Student: The target is a barstar family protein from Actinomycetes, or possibly one domain of it: MTSSLSLMRASSTLELLVLERDPKAVSEAVVGWVESGLVVRVVRGRKMRTLQATFDEVAASLQFPWYFGENMDAFDDCMADLGWLPPRSGYVIVITDPGEVLADAGADVLGWLVDSLTRACEEWARPVVRGEWWDRPAVPFHVVLQPAPGDAAMVTQRWAGAGASVLPFPG

The starting design is a 76-residue minibinder: QDVMENLAAFLLSNPLDSKKRREILRIARPAKERFPGRVSSEDLESVFRDVFADLDGMSIEEFAREFARRLEEVAA

Predicted structure:
């Protein structure tokens, strides 16, 4: 049902994928995605209500290094780098309770987060093909939104209003 | 301490835009695997710092070429 196939395709266009399933079903899907070689990290929207809290939760889950400067530019830099977290088949970031993300911040801050994730997605989709030992292929980079029950419509509207392309998770 | 963390911290202490910093680190990160057992972390860090110090105004490609050249000499 919640197949990994779409998550293993690189794209320069970030589409936030809404996965409206109970937590057990999502946990089972994540296990399957990891078994397919995807690097899956879960960030908890209930722990991301302010900008600083967002930095803390994402840095912990994605293992940002000690030199992370805890500002928007540093966040962009780390999301585009992830050198300490090799991608294998690609990256998947699952955001639980996405309706709570930056809910205590100014309205424009969610727009910044959408832009930051979009820039990261574009960076990862760009292959390095120079015939050198540091070449890399395009890397899949996906963001999955797991809303609380009954919240999918509100989450879709809020994130789309912040500039995101928001789609139902395929299948 | 991880050599890549040391290099990243070194680059952060210099006036360098974040994209260029990321590209330089991406070049350096796979270097030890390219020369297995022939380049120590200390060699990698030393060569990196020397090439960076010599390269005021250098493009990413010029950095990569000189870095690779010096590592090959160390690995020989």
């Amino acid at each position: 049902m919640t197949s990994s196939l779409s998550l293993m395709r690189a794209s320069s266009t970030l589409e936030l994928l809404v996965l409206e399933r109970d937590p057990k079903a999502v946990s089972e899907a994540v296990v399957g995605w990891v078994e397919s070689g995807l690097v899956v990290r879960v960030v908890r929207g209930r722990k991301m209500r302010t900008l600083q809290a967002t930095f803390d939760e994402v840095a912990a889950s994605l293992q940002f290094p000690w030199y992370f400067g805890e500002n928007m530019d540093a966040f962009d830099d780390c999301m585009a780098d992830l050198g300490w977290l090799p991608p294998r088949s690609g990256y998947v970031i699952v955001i639980t309770d996405p309706g709570e993300v930056l809910a205590d911040a100014g309205a424009d801050v969610l727009g910044w987060l959408v832009d930051s994730l979009t820039r990261a997605c574009e960076e990862w989709a760009r292959p390095v093909v120079r015939g050198e030992w540091w070449d890399r292929p395009a890397v899949p980079f996906h963001v999955v939104l797991q809303p609380a029950p009954g919240d999918a419509a509100m989450v879709t509207q809020r994130w789309a209003g912040a500039g995101a392309s928001v789609l139902p998770f395929p299948g | 301490q991880d050599v890549m963390e040391n290099l990243a911290a070194f680059l952060l202490s210099n006036p360098l835009d974040s994209k260029k910093r990321r590209e330089i680190l991406r070049i350096a990160r796979p270097a030890k695997e390219r020369f297995p057992g022939r380049v120590s972390s200390e060699d990698l860090e030393s060569v990196f710092r020397d090439v960076f110090a010599d390269l005021d105004g250098m493009s990413i490609e010029e950095f990569a070429r000189e870095f690779a050249r010096r590592l090959e000499e160390v690995a020989a």

Where do they meet?

Tutor: Binder helix 1 lies against the target's W66 and Y67. Helix 2 runs past its acidic D77, D81 and E123, then joins helix 4 around a target loop carrying R130, E132, W133 and W134. All structures and effects here are computed: plausible, but unverified by experiment. Each variant is built on and compared with the template, the best design so far.

Student: Binder A68 touches target W133. With A to K at position 68, is the variant a stronger binder?

Tutor: Yes, it is predicted to be stronger and becomes the template. Lysine's long side chain reaches target W133 and W134 and forms a salt bridge with E132, which probably explains the gain.

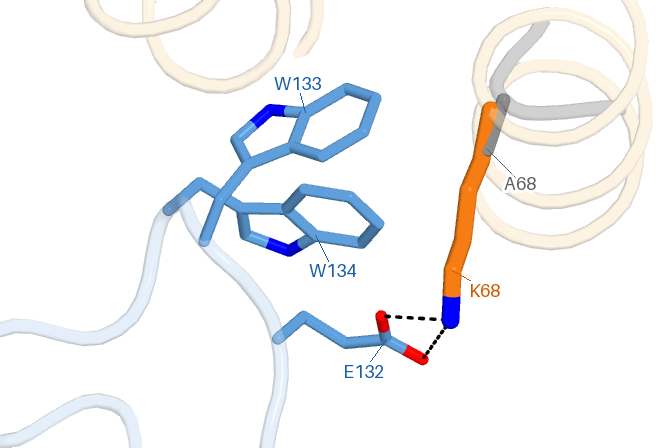
A to K at position 68 (old side chain gray, new orange), with target E132, W133 and W134 in blue. Only one of the repeated predictions is pictured each time, with dashes for its possible hydrogen bonds; the text follows the consensus of the predictions, so the two can differ.

Student: Binder R26 bonds to target E123 and the A80 backbone, while E61 pairs with target R130. Would R to K at position 26 with E to A at position 61 compromise the hold?

Tutor: Yes, likely so. K26 keeps both bonds but fits less closely against target E123, and A61 has no lasting contact. Either loss could matter.

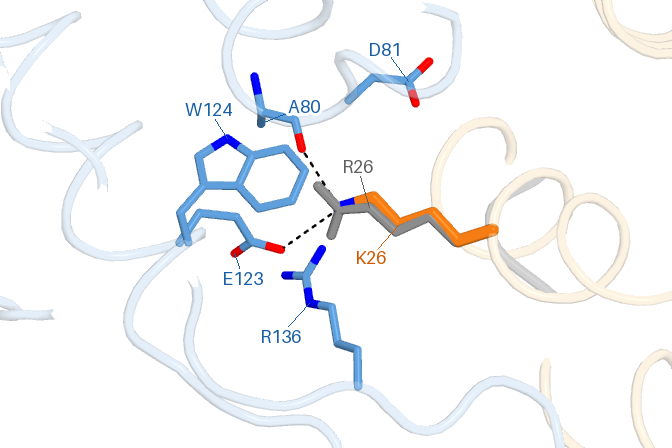
R to K at position 26, with target A80, E123 and R136.

Student: Binder I27 and P30 contact target W133 and W134, and R29 pairs with target D81. True or false: I to W at position 27, R to Y at position 29 and P to F at position 30 strengthen binding.

Tutor: False; predicted binding gets much weaker, with no reliable placement of the binder. Three aromatic side chains may crowd this face, and tyrosine lacks arginine's charge.

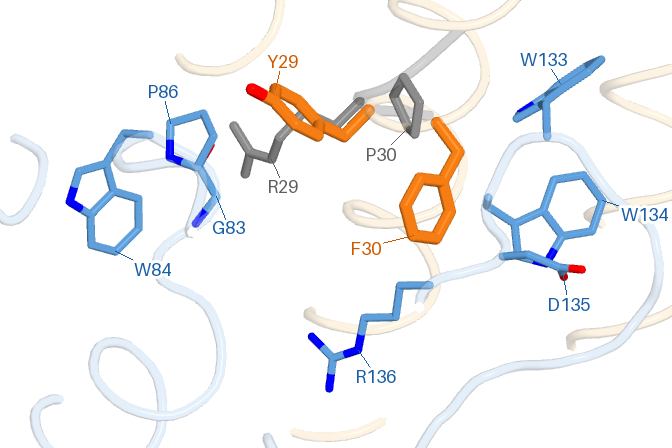
R to Y at position 29 and P to F at position 30, overlaid on the template's pose, with target G83, W84, W133 and W134.

Student: Suppose R to K at position 29 and E to G at position 61 were present, at the salt bridges to target D81 and R130. Would the binder be poorer?

Tutor: Yes, far poorer in the prediction, and its position is uncertain. Lysine may not reproduce arginine's hydrogen bonds, or glycine may loosen helix 4.

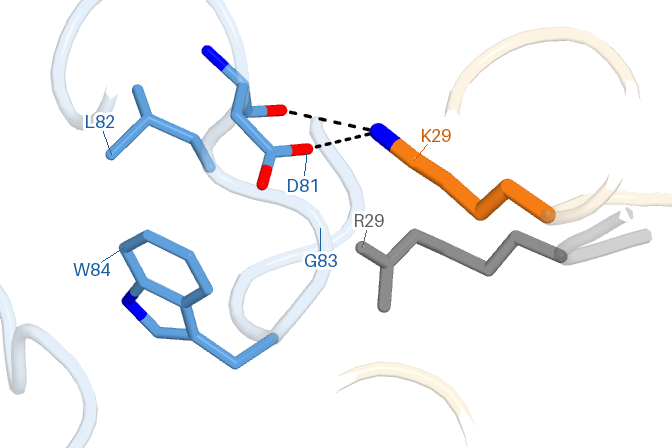
R to K at position 29, with target D81 and G83.

Student: Binder P30 and K68 both touch target W133 and W134. Would it bind better or worse after P to K at position 30 and K to M at position 68?

Tutor: Better, by prediction, so both enter the template. K30 keeps both tryptophan contacts, M68 keeps only target W133, and binder R26 gains a hydrogen bond to the target W134 backbone. Removing proline may relax helix 2, though neither change is isolated.

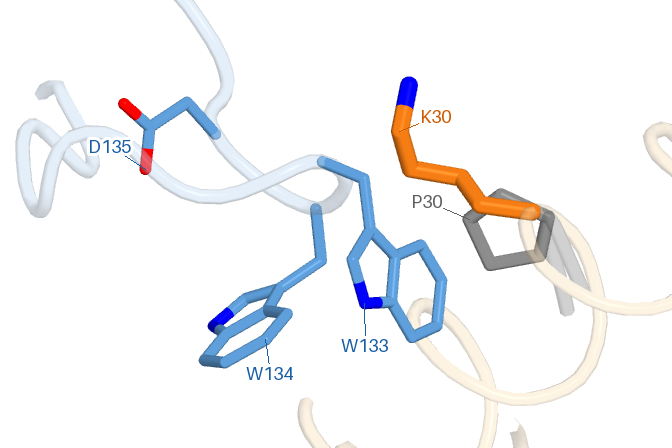
P to K at position 30, with target W133, W134 and D135.

Student: Binder R21 pairs with target D77, and K30 lies on the tryptophans. Do R to Q at position 21 and K to N at position 30 make a stronger binder?

Tutor: No, a much weaker one is predicted. N30 still touches both rings, but Q21 leaves the target. The lost salt bridge is a suspect, as is asparagine's poor fit in helices.

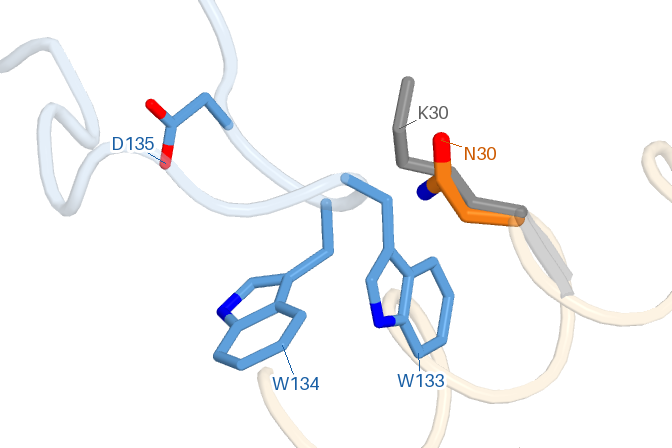
K to N at position 30, with target W133 and W134.

Student: Binder L25 only grazes target D81. Would L to F at position 25 compromise the hold?

Tutor: Yes, probably severely; no dependable arrangement emerges. This lone change suggests there is little room for a ring here.

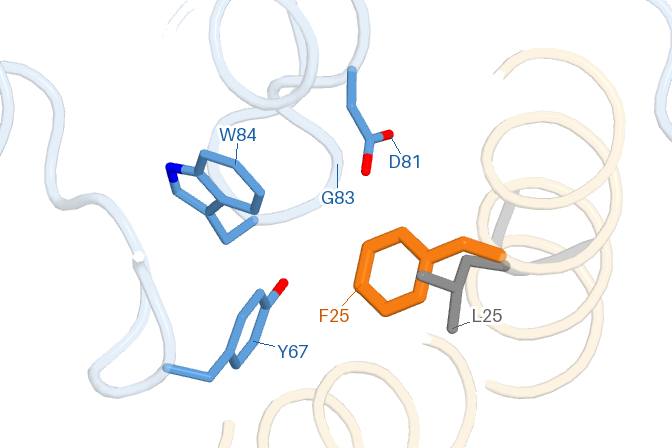
L to F at position 25, with target Y67, D81 and W84.

Student: Binder E5 and A9 rest on target W66. True or false: E to D at position 5 with A to V at position 9 strengthens binding.

Tutor: True, predicted binding improves, and both are kept. D5 hydrogen-bonds to target W66, and both new residues also reach Y67. A short polar group beside a modest hydrophobic one seems to suit these rings.

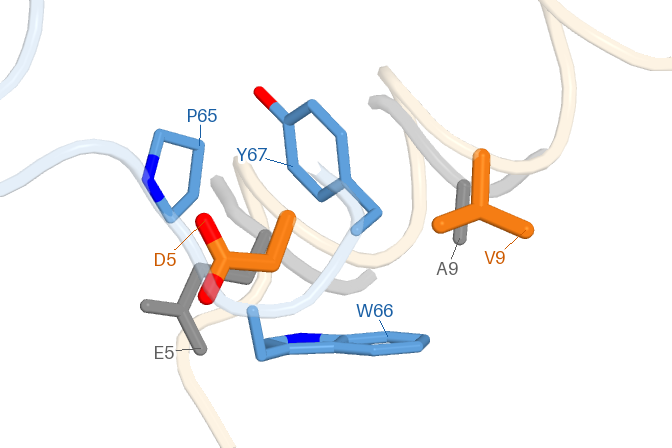
E to D at position 5 and A to V at position 9, with target W66 and Y67.

Student: Binder D5 bonds to target W66, L12 touches Y67, and I27 meets W133 and W134. Suppose we had D to I at position 5, L to M at position 12 and I to S at position 27. A poorer binder?

Tutor: Yes, predicted to be far poorer, with no settled pose. Isoleucine cannot make aspartate's hydrogen bond, and serine offers little hydrophobic surface, so both aromatic patches may suffer.

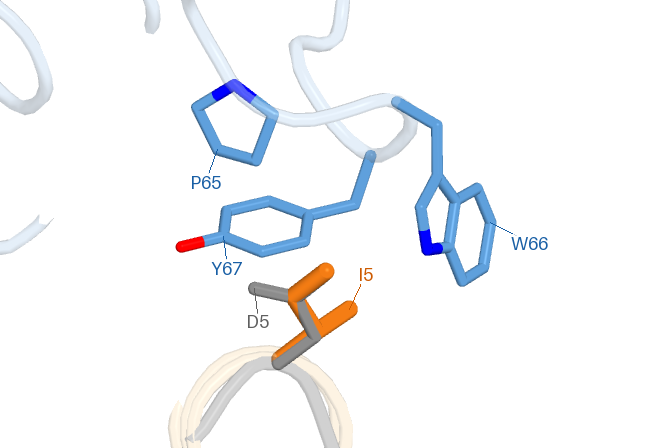
D to I at position 5, with target W66 and Y67.

Student: At those same contacts, would it bind better or worse after D to E at position 5 and I to L at position 27?

Tutor: Much worse, the model suggests. L27 still meets both tryptophans, but E5 loses the hydrogen bond and hardly reaches target W66 or Y67. Side-chain length may matter here, although leucine could share the blame.

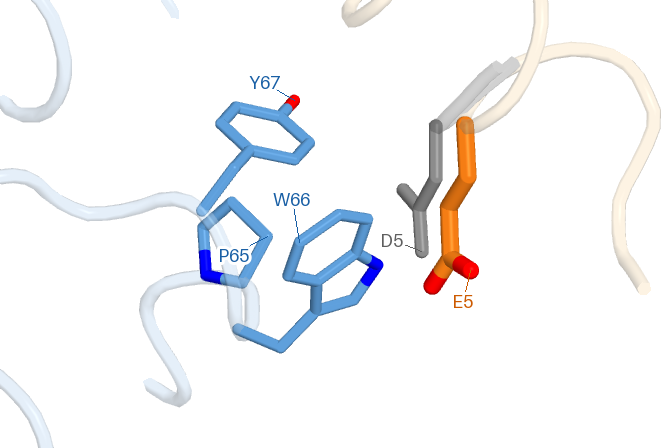
D to E at position 5, with target W66 and Y67.

Student: Binder A31 and R34 touch target W133. Is the variant with A to G at position 31 and R to L at position 34 stronger?

Tutor: No, it is predicted to be equivalent, so the template stands. G31 nearly loses the ring while L34 keeps it, suggesting that this contact needs no charge.

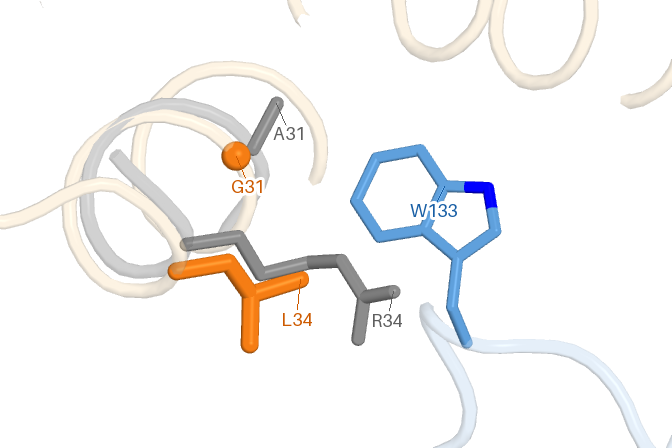
R to L at position 34 and A to G at position 31, with target W133.

Student: Binder A64 touches target W133 and W134. Would A to G at position 64, again with A to G at position 31, compromise the hold?

Tutor: Unlikely; the hold would probably tighten, and both join the template. The G64 backbone hydrogen-bonds to target W133, and binder E23 gains bonds to target R130 and W134. Removing methyl groups may let the loop settle closer.

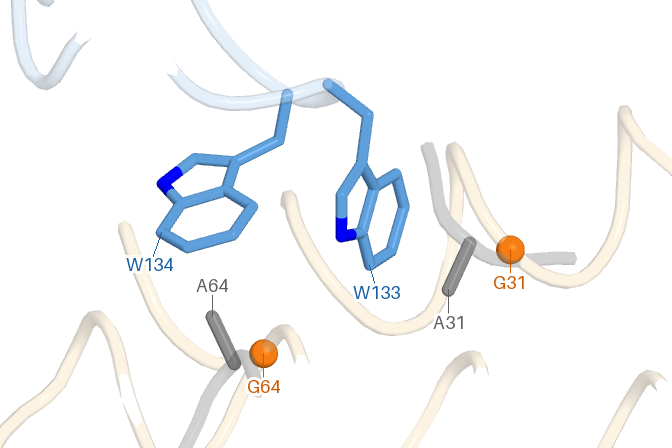
A to G at positions 64 and 31, with target W133 and W134.

Student: Binder R26 now bonds to the backbone of target W134 and D135, and F67 touches W133. True or false: R to Y at position 26 with F to L at position 67 strengthens binding.

Tutor: False; computed binding gets far weaker. Y26 keeps the bond to target W134 but not D135, L67 loses contact, and binder E23 lets go of W134. The loop appears less well enclosed.

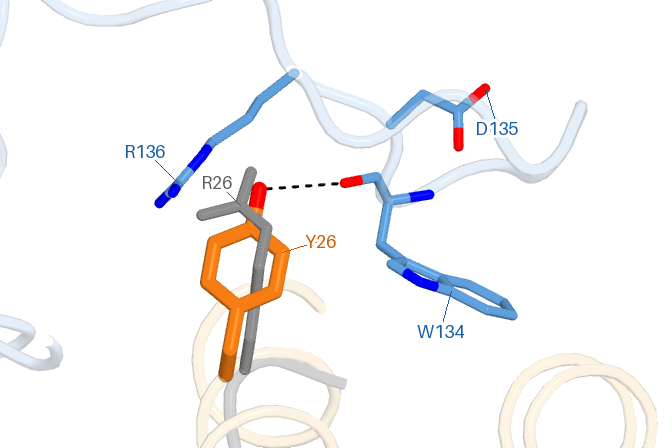
R to Y at position 26, with target W134, D135 and R136.

Student: Binder A8 touches target Y67, K19 sits near the like-charged R126, and R29 bonds to the G83 backbone. Suppose we had A to Y at position 8, K to Y at position 19 and R to H at position 29. A poorer binder?

Tutor: Yes, much poorer by prediction, and the model cannot place it reliably. Tyrosine may crowd position 8, or histidine may fall short of arginine's reach.

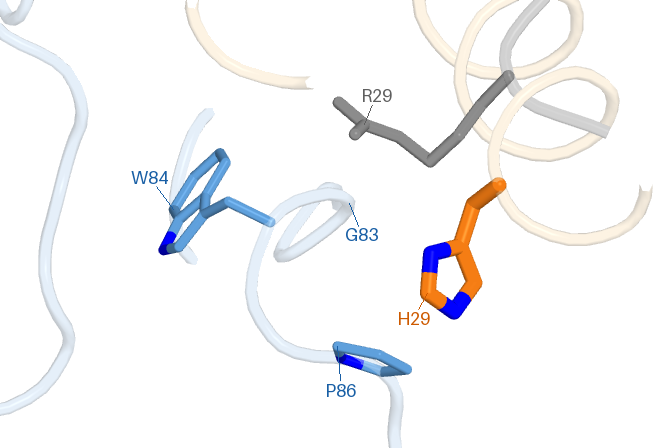
R to H at position 29, with target G83 and W84.

Student: Binder M4 and G57 have no stable target contact, while E61 touches target E132 and pairs with R130. Better or worse after M to I at position 4, G to K at position 57 and E to V at position 61?

Tutor: Better, in the model, and all three carry forward. I4 and K57 make no lasting contact, V61 touches target R130 and E132 without the salt bridge, and binder Q1 gains a hydrogen bond to target W66. These contacts don't clearly explain the gain.

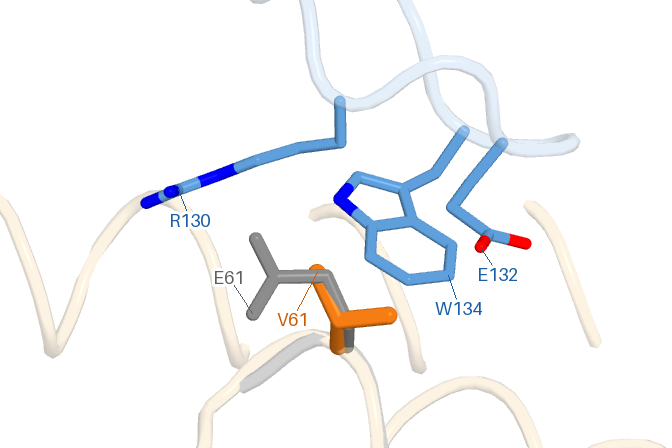
E to V at position 61, with target R130, E132 and W134.

Student: Binder A8 touches target Y67, and E23 bonds to R130 and W134. Do A to I at position 8 and E to M at position 23 give a stronger binder?

Tutor: No, predicted binding is far weaker. M23 trades both polar bonds for a contact with target V128, a likely cost. I8 still touches target Y67, but binder Q1 and D5 lose contacts, perhaps through crowding.

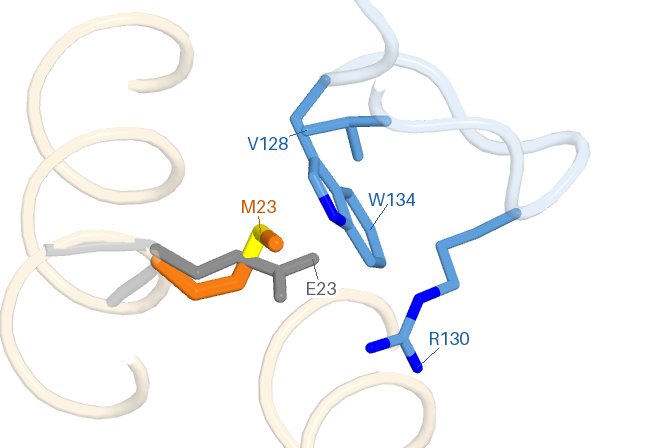
E to M at position 23, with target V128, R130 and W134.

Student: Binder Q1 bonds to target W66, which N6 just brushes. Would Q to M at position 1 with N to G at position 6 compromise the hold?

Tutor: Unlikely; it probably stays the same, and the template is unchanged. M1 lies against the ring and G6 loses contact, so that hydrogen bond seems dispensable.

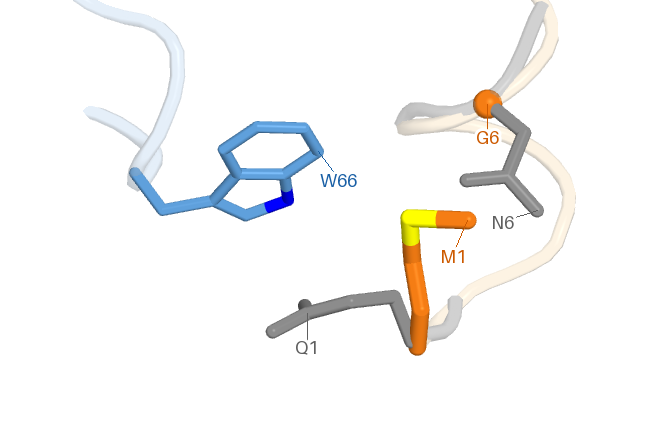
Q to M at position 1 and N to G at position 6, with target W66.

Student: Binder E23 bonds to target R130 and W134, V61 touches R130 and E132, and M68 touches W133. True or false: E to D at position 23, V to A at position 61 and M to I at position 68 strengthen binding.

Tutor: False; expected binding drops sharply. D23 loses the target, probably being too short. A61 shifts to target W134 and I68 stays on W133; either may also contribute.

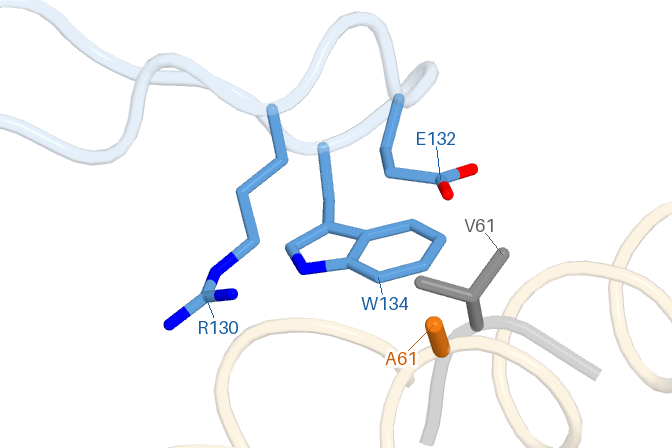
V to A at position 61, with target R130, E132 and W134.

Student: Which design comes out best?

Tutor: The template with I4, D5, V9, K30, G31, K57, V61, G64 and M68, predicted to bind far better than the start, with a confidently modelled interface: QDVIDNLAVFLLSNPLDSKKRREILRIARKGKERFPGRVSSEDLESVFRDVFADLDKMSIVEFGREFMRRLEEVAA

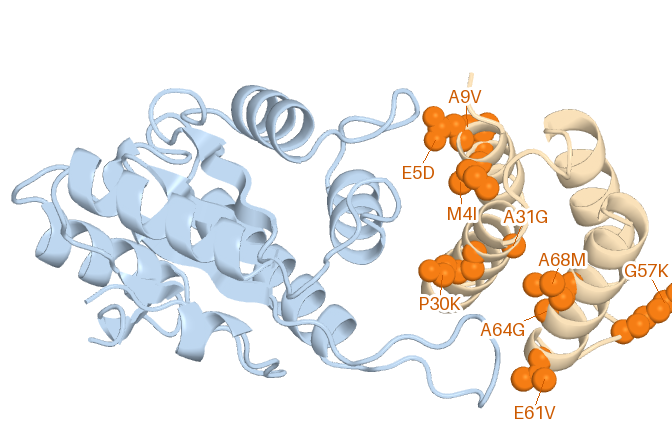
The final complex, target pale blue and binder pale orange, with side chains that differ from the start as orange spheres.

Student: So what does this target want?

Tutor: The predictions favor covering both aromatic patches, though most changes come in groups, leaving individual credit uncertain. Target W66 and Y67 suit a short hydrogen-bonding D5 beside compact, nonpolar A8, V9 and L12. Target W133 and W134 suit the hydrocarbon surfaces of binder I27, K30, F67 and M68, with glycine leaving room at position 64.

Long polar side chains secure the rest: binder R21, R22 and R29 face target D77, E123 and D81, R26 holds the loop backbone, and E23 reaches target R130 and W134. Binder positions 1, 6, 31 and 34 look more tolerant, and position 61 needs no acid. The predictions argue against new aromatic bulk along helix 2, and against shortening or neutralizing the binder's R21, E23, R26 and R29.